Q: The target is the DUF4443 domain-containing protein from Candidatus Woesearchaeota archaeon, and the standout feature of its binding site is a phenylalanine on a helix, ringed by charged residues. The binder is an 87-residue minibinder. These are the two chains.
Target sequence: MVGNISNFSNYDLLRAFLLIKEPVSREKLSSELELGEGTIRTILDILKDNNLISSKRQGHFLSEKGTIFLNNLRESIEGPKRISYDQLHPKLKKAALLVKNCNKQISFKERDIAIKNSAEAALLFRFDKNLFLPQAEQDIIDTSQLNYLFQYKKNDLLIITFADSYRVTENSALAVCMELSSFILKDWQSHLS
Starting binder: MSRRASRREREERYRREQDRLYKELNRLLREAERIARRKGLDTSRIKELQRKVIPFFYRRPSPREQRRQSRKFFARARALLAEIKRR

Folding the sequences together gives this model.
């Protein structure tokens, strides 16, 4: 029952992989991902069994296959990043994820995907000269705290998720990302079977 | 008929109604802002209401919350518009 244990999700697996861009310990992963060390061990075994990571004395690091996959993935996304954004839901934790060059039309469906993944709320901004909310149709929200999070280009999509924990913000943002880009979902799943 | 298929239809209708309400509310607030700017009037009260409208819709309100809170938002938006037109 590895990989489908109720202790973690496929998004937790991806979050862990994205964090292992340089050698990292189990203790660091446990604290950053907000997961127990037993769960982290299971996650690391899955990634190792799929040849995405390797182990050394200094900790866990990306394999050659994992490095190639990460580089390809980063052509499509940046983040997730833990952020401050005080204009909305100031008491909730927040994560930002950038989906590069996303032409998909945005509706409340994407918000619903985040909420299905336990987020309290989600905003999706498009970039064209400035960040804007596609459904609001004008500049009605202050984006000054968001403008320097990423190097934005035309048609990039910024996902902000709000929740009581960073694990949920990051999991829910990745869930929205995977719905927006079926290629990312297929590519990730191909490395896990 | 599958229970899952019927739920999907209800969710889509709910989202369409939310989109309609959100767009109409923003239309009223844009009109109020346009008139206020043309007359040189302060827009801070319009901006304050917008800051309440946005997070309400992006947290997925229940149908009951949506009806109740939308009525309040529309009433406030219409009152602002009427005041701005009088001045």
């Amino acid at each position: 029952m590895v990989g489908n244990i109720s202790n973690f999700s496929n998004y937790d697996l991806l979050r862990a992989f994205l964090l292992i861009k340089e050698p990292v310990s189990r203790e660091k992963l446990s604290s950053e991902l907000e997961l127990g060390e037993g769960t982290i061990r299971t996650i690391l075994d899955i990634l190792k069994d799929n040849n995405l990571i390797s182990s050394k004395r200094q900790g866990h690091f990306l394999s050659e296959k994992g490095t190639i996959f990460l580089n390809n993935l980063r052509e499509s996304i940046e983040g997730p990043k833990r952020i401050s954004y005080d204009q909305l839901h100031p008491k909730l934790k927040k994560a930002a994820l950038l989906v590069k060059n996303c032409n998909k039309q945005i509706s409340f469906k994407e918000r619903d995907i985040a909420i299905k993944n336990s987020a309290e709320a989600a905003l999706l901004f498009r970039f064209d000269k400035n960040l804007f909310l596609p459904q609001a149709e004008q500049d009605i929200i202050d984006t000054s705290q968001l403008n320097y999070l990423f190097q934005y280009k035309k048609n990039d999509l910024l996902i902000i998720t709000f929740a009581d924990s960073y694990r949920v913000t990051e999991n829910s943002a990745l869930a929205v990302c995977m719905e927006l880009s079926s290629f990312i979902l297929k590519d990730w799943q191909s490395h896990l079977s | 008929m599958s229970r899952r298929a019927s739920r999907r239809e209800r969710e889509e209708r709910y989202r369409r109604e939310q989109d309609r309400l959100y767009k109409e509310l923003n239309r009223l607030l844009r009109e109020a802002e346009r008139i206020a700017r043309r007359k040189g009037l302060d827009t801070s009260r319009i901006k304050e209401l917008q800051r309440k409208v946005i997070p309400f819709f992006y947290r997925r309100p229940s149908p009951r919350e949506q009806r109740r809170q939308s009525r309040k938002f529309f009433a406030r938006a219409r009152a602002l518009l009427a005041e701005i037109k009088r001045r």
What does the binder do around that phenylalanine?

A: It surrounds it. Target Phe108 is greasy and aromatic, and binder residues Arg15, Gln18 and Tyr22 on helix 1 and Phe57 and Tyr58 on helix 2 all rest against it. Its target neighbours Lys109, Arg111 and Asp112 are charged. Beyond them lie a strand, including Ala122 and Leu123, and loops, including Gln135 to Gln138. Every structure and every binding effect discussed here comes from computation, not from a measurement.

Q: If Arg30Tyr, Arg59Ile and Arg60His go into the binder, is the complex with the target more or less stable?

A: Less stable, and by a large margin, in the prediction. On helix 1, Arg30 bonds to the backbone of target Ala136 and pairs with Glu137. Arg59, at the end of helix 2, makes only light contact, while Arg60, in the loop after it, pairs with Asp112 but sits near the like-charged Arg111. The new side chains have no reliable modelled position. Losing two positive charges that face target acids may be part of the cost. The starting design stays the incumbent.

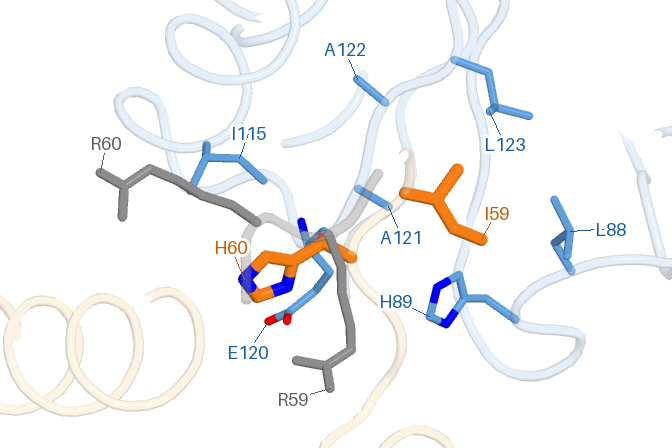
Arg59Ile and Arg60His near target His89, Ile115 and Glu120, with the old side chains gray, the new ones orange and the target's residues blue. Only one of the repeated predictions is pictured each time, with dashes for its possible hydrogen bonds; the text counts only contacts that most of the models share.

Q: Do Tyr14Lys and Arg15Glu leave the binder binding the target better or worse than the incumbent?

A: Much worse, as predicted. Both residues are on helix 1. Tyr14 only grazes target Arg111, but Arg15 lies against Phe108 and Lys109 and forms a salt bridge with Asp112. No dependable contacts can be read for the mutant. A likely factor is that Glu15 puts a negative charge where the target already has one, at Asp112. The incumbent is unchanged.

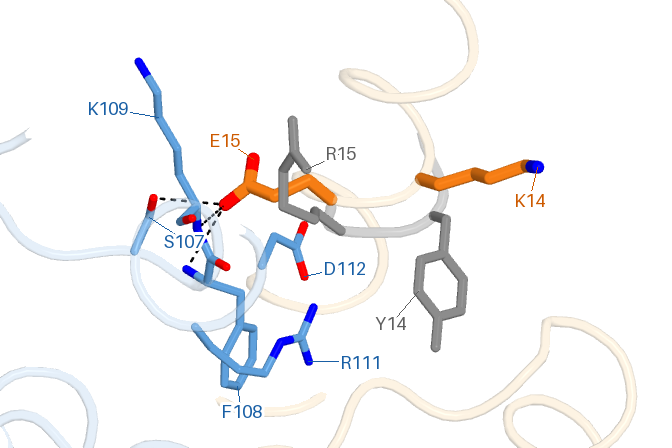
Tyr14Lys and Arg15Glu beside target Phe108, Lys109, Arg111 and Asp112.

Q: Would Arg15Gln with Phe57Tyr make the binder better?

A: Probably not; the mutant is predicted to be worse. Gln15 still touches target Lys109 and hydrogen-bonds to Asp112, but it loses Phe108 and the salt bridge. On helix 2, Tyr57 keeps what Phe57 had: contact with Phe108 and a hydrogen bond from its own backbone to Arg111. Tyr22 also loses Ala136. Swapping a charged partner for Asp112 with a neutral one may explain some of this. The incumbent stands.

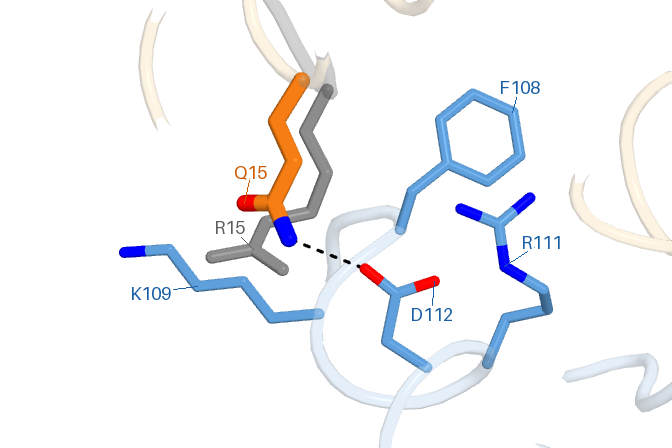
Arg15Gln beside target Phe108, Lys109, Arg111 and Asp112.

Q: Would Arg30Leu and Arg60Tyr be a gain or a loss for binding to the target?

A: A loss, and a large one, by prediction. Arg30 gives up its pairing with target Glu137 and Arg60 its pairing with Asp112, and neither replacement carries a charge. That could matter, but the model is unsure where Leu30 and Tyr60 go, and the two changes can't be separated. Nothing is carried forward.

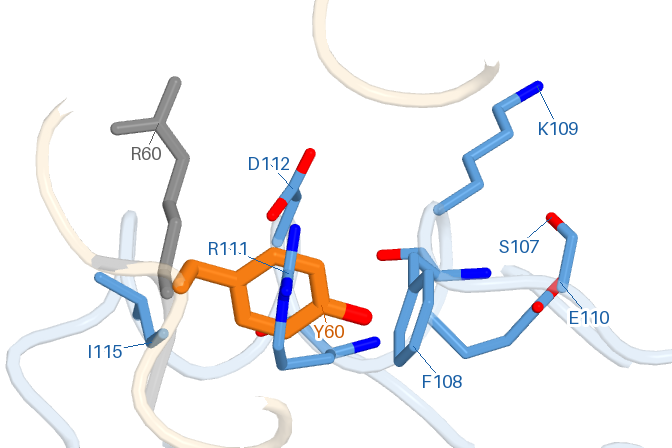
Arg60Tyr laid onto the earlier design's pose, near target Phe108, Arg111, Asp112 and Ile115.

Q: Would the Arg59Leu, Arg60Ser mutant hurt the binder's grip on the target?

A: Yes, the prediction is that it weakens binding greatly. Arg59 only brushes target Arg111, Ile115, Glu120 and Ala121, so Arg60 has more to lose: its contacts with Arg111 and Ile115 and its salt bridge with Asp112. Serine is short and uncharged, which probably leaves Asp112 without that partner. The mutant's own contacts are too uncertain to describe, and the incumbent remains.

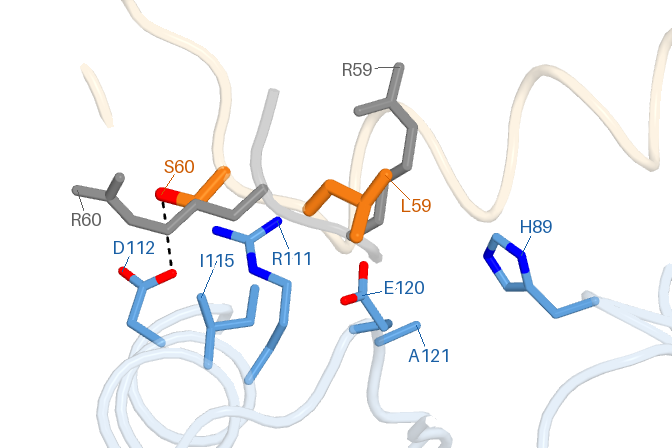
Arg59Leu and Arg60Ser near target His89, Arg111, Asp112 and Glu120.

Q: Do Asp19Gly, Phe57Met and Arg59His hurt the binder's binding?

A: Yes, they are predicted to hurt it. Asp19, on helix 1, lightly touches target Phe108 and Gln135, and Arg59 is a light toucher too. Phe57 is the firmer contact, lying on Phe108. Methionine is greasy but not aromatic, so it may suit Phe108 less well. That is a guess, since the new side chains aren't confidently placed and three changes came together. The incumbent holds.

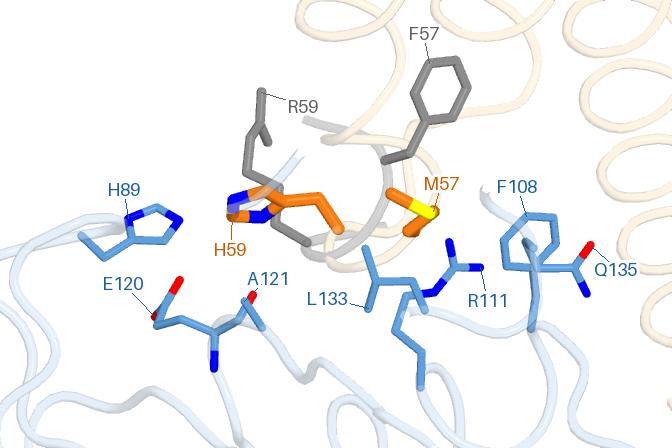
Phe57Met and Arg59His near target His89, Phe108, Arg111 and Gln135.

Q: If Asn26Met and Arg60Met go in, is the complex more or less stable?

A: Much less stable, according to the prediction. Asn26, on helix 1, barely meets target Ala136. Arg60 again is the one with a salt bridge to Asp112 and contacts with Arg111 and Ile115. Methionine can reach but can't pair with an acid, a plausible reason for part of the loss. The model gives no trustworthy placement for either new residue, and the incumbent is kept.

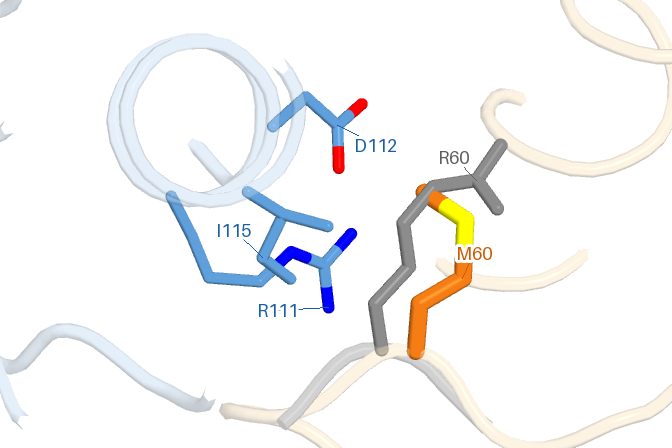
Arg60Met near target Arg111, Asp112 and Ile115.

Q: Does Arg15Tyr with Arg51Ile leave the binder better or worse than the incumbent?

A: Worse, in the prediction, though the contacts look respectable. Tyr15 still covers target Phe108 and Lys109, adds contact with Asp112 and hydrogen-bonds to it in place of the salt bridge. Binder Glu12 even gains a salt bridge with Lys109. On helix 2, position 51 goes from touching Gln87 and Leu88 lightly to touching only Leu88. These contacts don't clearly account for the drop. The incumbent stays.

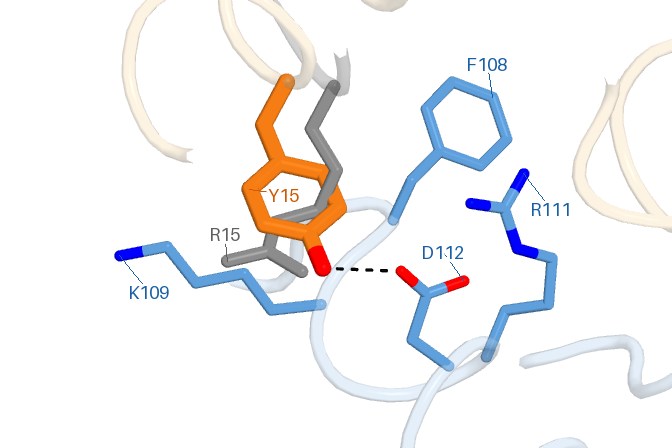
Arg15Tyr beside target Phe108, Lys109, Arg111 and Asp112.

Q: Would Arg30Met and Glu33Asp make the binder better?

A: Probably not; predicted binding looks about unchanged. Met30 loses the hydrogen bond to the backbone of target Ala136 and the salt bridge with Glu137, but it rests on Glu137 and Ile140. Position 33, also on helix 1, has no steady target contact before or after. Asn26 gains contact with Ala136. Greasy contact with Ile140 may offset the lost polar bonds. With no gain, the incumbent keeps its place.

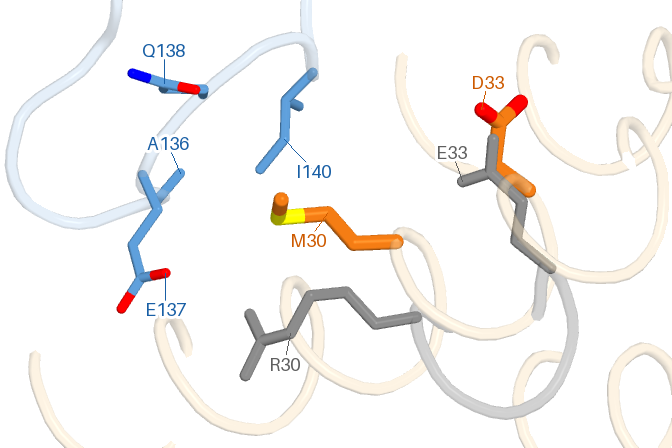
Arg30Met and Glu33Asp near target Ala136, Glu137, Gln138 and Ile140.

Q: Would Arg15Leu, Arg59Lys and Arg60Lys be a gain or a loss for binding?

A: A loss, by prediction. Lys60 keeps the salt bridge with target Asp112 and its contacts with Arg111 and Ile115, and Lys59 settles on His89. Leu15, though, touches only Phe108, without Lys109 or the salt bridge to Asp112. Elsewhere Asn26 gains Ala136, while Ile54 loses Ile141 and Tyr58 loses its backbone-to-backbone hydrogen bond with Ala122. The uncharged Leu15 may contribute, but the changes aren't separated. The incumbent stands.

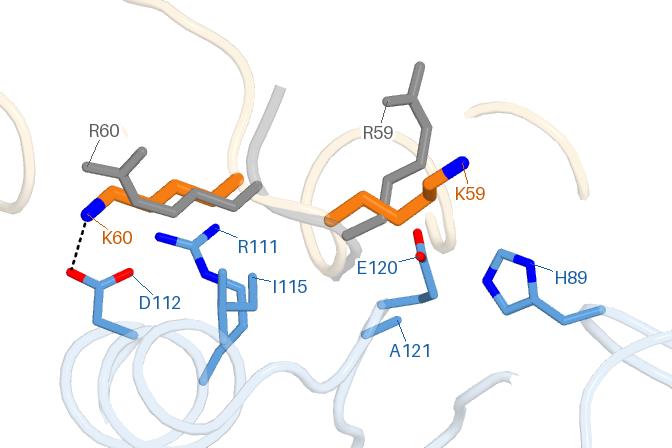
Arg59Lys and Arg60Lys near target His89, Arg111, Asp112 and Glu120.

Q: Would the Asp19Glu, Tyr58Trp mutant hurt the binder's grip on the target?

A: No, it is predicted to improve it. Asp19 only grazed target Phe108; the side chain of Glu19 rests on it and hydrogen-bonds to its backbone. Trp58 keeps Phe108, Ala122, Leu123 and the backbone bond with Ala122, adds Arg111, and drops Tyr58's hydrogen bond to Gln135. Asn26 gains Ala136, while Tyr22 loses it and Arg30 loses Gln138. The larger side chains probably help by covering more of the target, though the credit can't be divided. Both changes carry forward, and this mutant is the new incumbent.

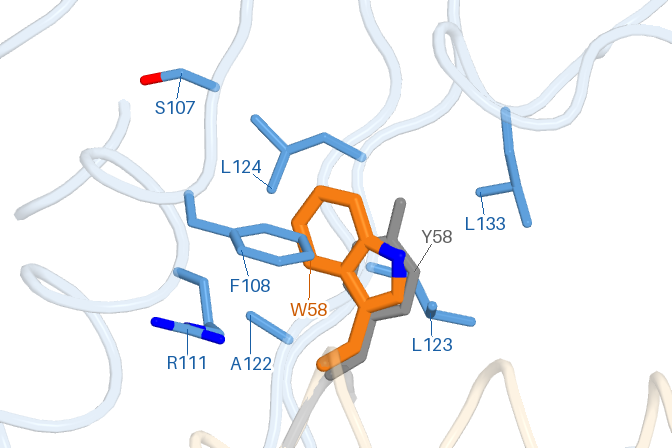
Tyr58Trp near target Phe108, Arg111, Ala122 and Leu123.

Q: Do Gln18Pro, Arg37Lys and Ile54Leu hurt this new incumbent's binding?

A: Yes, severely, in the prediction. Gln18, on helix 1, touches target Phe108 and hydrogen-bonds to Arg111. Arg37 hardly meets Asp139, and Ile54, on helix 2, lies on Leu133 and Ile140. Proline disrupts helices, so Pro18 is a reasonable suspect, but no variant tests it alone. The new contacts can't be read with confidence. The incumbent keeps Glu19 and Trp58.

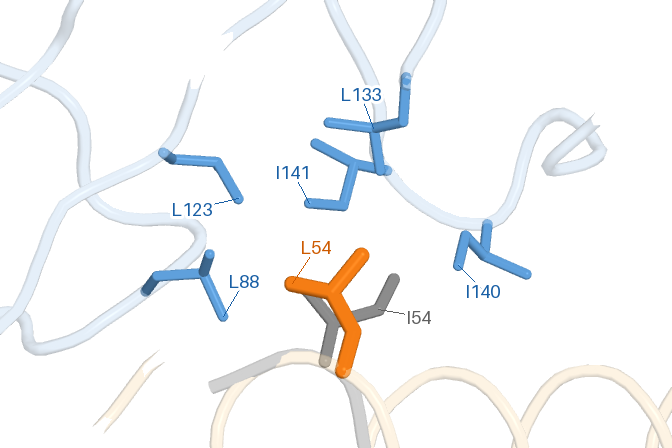
Ile54Leu near target Leu88, Leu133, Ile140 and Ile141.

Q: If Arg15Lys, Ile54Gly and Phe57Arg go in, is the complex more or less stable?

A: Far less stable, as modelled. Lys15 at least keeps the positive charge facing target Asp112. Gly54 has no side chain to lie on Leu133 and Ile140, and Arg57 replaces an aromatic ring on Phe108 with a charge close to target Arg111. That repulsion may be costly. The pose is too uncertain to say more, and the incumbent is retained.

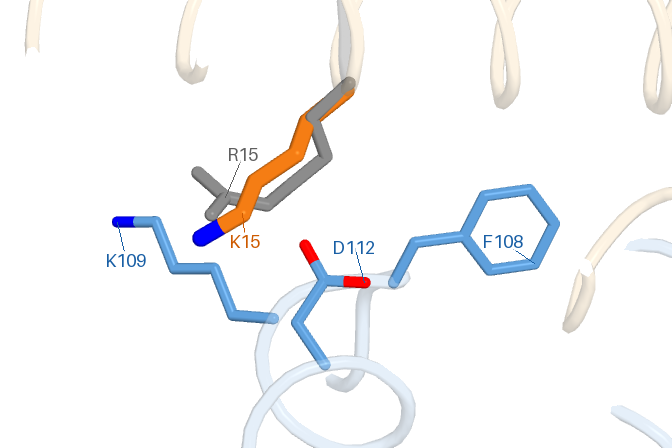
Arg15Lys laid onto the earlier design's pose, beside target Phe108, Lys109 and Asp112.

Q: Do Arg15Tyr, Phe57Gly and Trp58Met leave the binder better or worse than the incumbent?

A: Worse, by prediction. Tyr15 hydrogen-bonds to target Asp112 and touches Lys109 but not Phe108. Gly57 keeps only the backbone hydrogen bond to Arg111. Met58 keeps its backbone bond with Ala122 but shifts its contacts to Leu88, His89, Ala121, Leu123 and Phe162. Glu19 gains a hydrogen bond to Gln135, yet all three changed residues leave Phe108, and that lost cover is the likely problem. The incumbent stays.

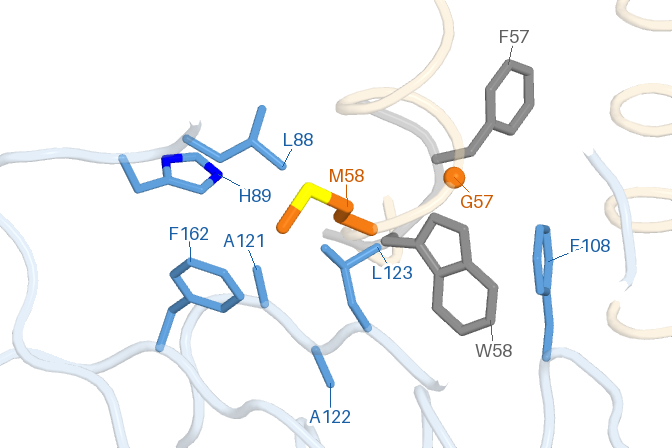
Phe57Gly and Trp58Met near target Leu88, Phe108, Ala122 and Phe162.

Q: Would Arg15Glu, Asn26Asp and Arg59Ser make the binder better?

A: Probably not; it looks much worse in the prediction. Arg15's salt bridge with target Asp112 gives way to an acid facing an acid, which likely repels. Asn26 had been resting on Ala136, and Arg59 was only a light contact. None of the three replacements has a clear modelled position, so their shares are unknown. The incumbent is unchanged.

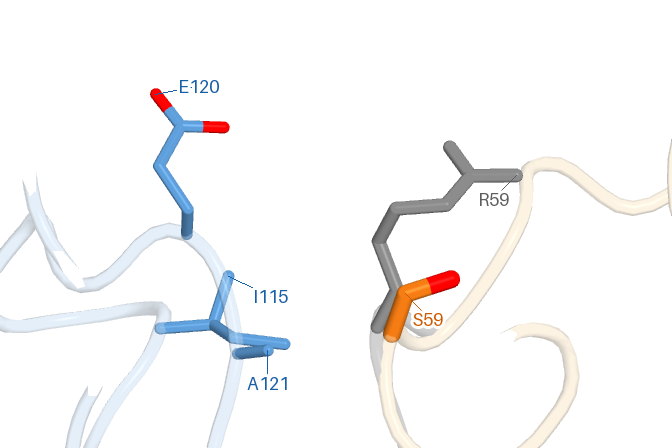
Arg59Ser laid onto the earlier design's pose, near target Ile115, Glu120 and Ala121.

Q: Would Arg15Glu with Trp58Phe be a gain or a loss?

A: A large loss, by prediction. Trp58 covers target Phe108, Arg111, Ala122 and Leu123. Phenylalanine is still aromatic but smaller, so it may cover less, while Glu15 again brings a negative charge towards Asp112. The charge clash is the simpler explanation, but the pair can't be split and the new contacts are unclear. Neither change is kept.

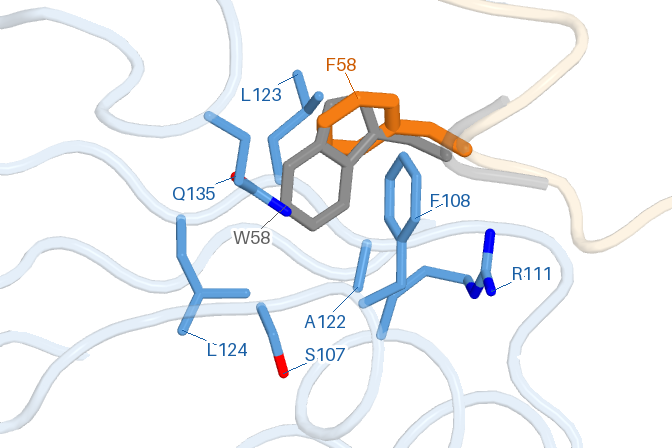
Trp58Phe near target Phe108, Arg111, Ala122 and Leu123.

Q: Would the Glu19Gly, Tyr22Gln mutant hurt the binder's grip on the target?

A: Yes, it is predicted to weaken it greatly. Glu19 holds the backbone of target Phe108 through its side chain, which glycine lacks. Tyr22 lies on Phe108 and Gln135, and glutamine has no aromatic ring to offer there. Losing both around Phe108 is a likely cause, even though the mutant's pose is uncertain. The incumbent remains.

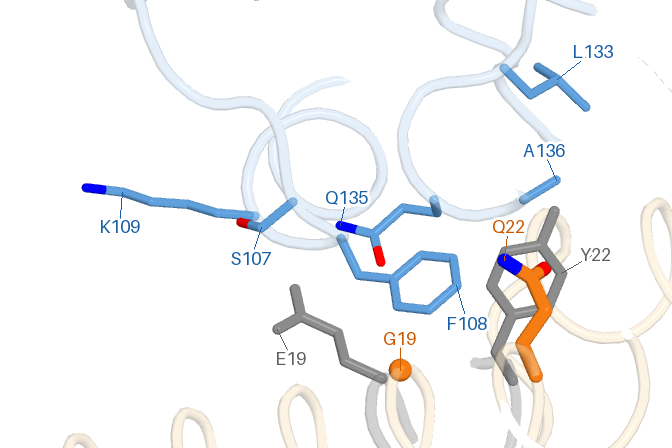
Glu19Gly and Tyr22Gln near target Phe108, Leu133, Gln135 and Ala136.

Q: Do Glu11Arg, Pro55Ala and Arg59Ala hurt the binder's binding?

A: No, they are predicted to help. Position 11, on helix 1, has no steady target contact before or after. On helix 2, Ala55 touches target Leu88 and His89 more lightly than Pro55 touched Leu88, and Ala59 remains a light contact. Nearby, Arg51 gains Gln87 and Ile54 gains Leu88, while Arg60 is no longer listed close to Arg111's like charge. The contacts don't clearly explain the gain or show which change matters. All three carry forward.

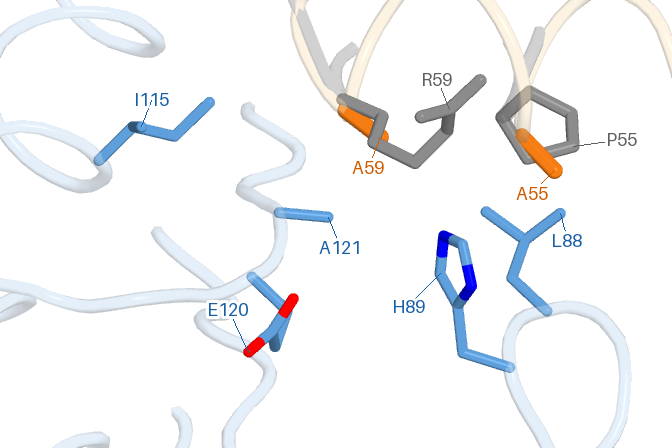
Pro55Ala and Arg59Ala near target Leu88, His89, Ile115 and Glu120.

Q: Which design is the best overall?

A: That mutant. It carries Glu11Arg, Asp19Glu, Pro55Ala, Tyr58Trp and Arg59Ala, and is predicted to bind far better than the starting design.
Final binder: MSRRASRRERRERYRREQERLYKELNRLLREAERIARRKGLDTSRIKELQRKVIAFFWARPSPREQRRQSRKFFARARALLAEIKRR

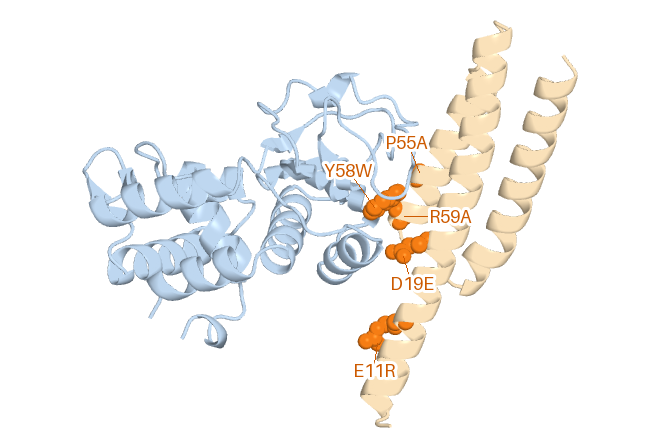
The whole final complex, with the target pale blue, the binder pale orange and the side chains that differ from the start shown as orange spheres.

Q: So what does this target want from a binder?

A: The predictions favor close cover of target Phe108. Aromatic residues at 22, 57 and 58 serve that, with tryptophan at 58 in the best design; every mutant that replaced Phe57, even with tyrosine, came out worse, though always alongside other changes. Glutamate at 19 suits the backbone of Phe108, while both mutants with glycine there lost.

Position 15 favors arginine. Every replacement came with a loss, and glutamate, facing Asp112, was in large losses each time. Arginine also looks the safest choice at 60: lysine kept the salt bridge but came in a losing trio, and the neutral or weakly basic replacements came with large losses. In the final model, though, neither arginine shows a salt bridge to Asp112, so charge alone may not be the whole story.

Away from Phe108, isoleucine at 54 fits the greasy patch of Leu88, Leu133, Ile140 and Ile141. Position 30 is less strict, since methionine held binding level there. Position 59 is ambiguous: alanine appears in the best design, but other replacements came in losing sets.

What to avoid, on these predictions, is acid facing Asp112, stripping side chains from around Phe108, and, more tentatively, proline within helix 1. Most changes were tried in groups, so these are leanings rather than proofs.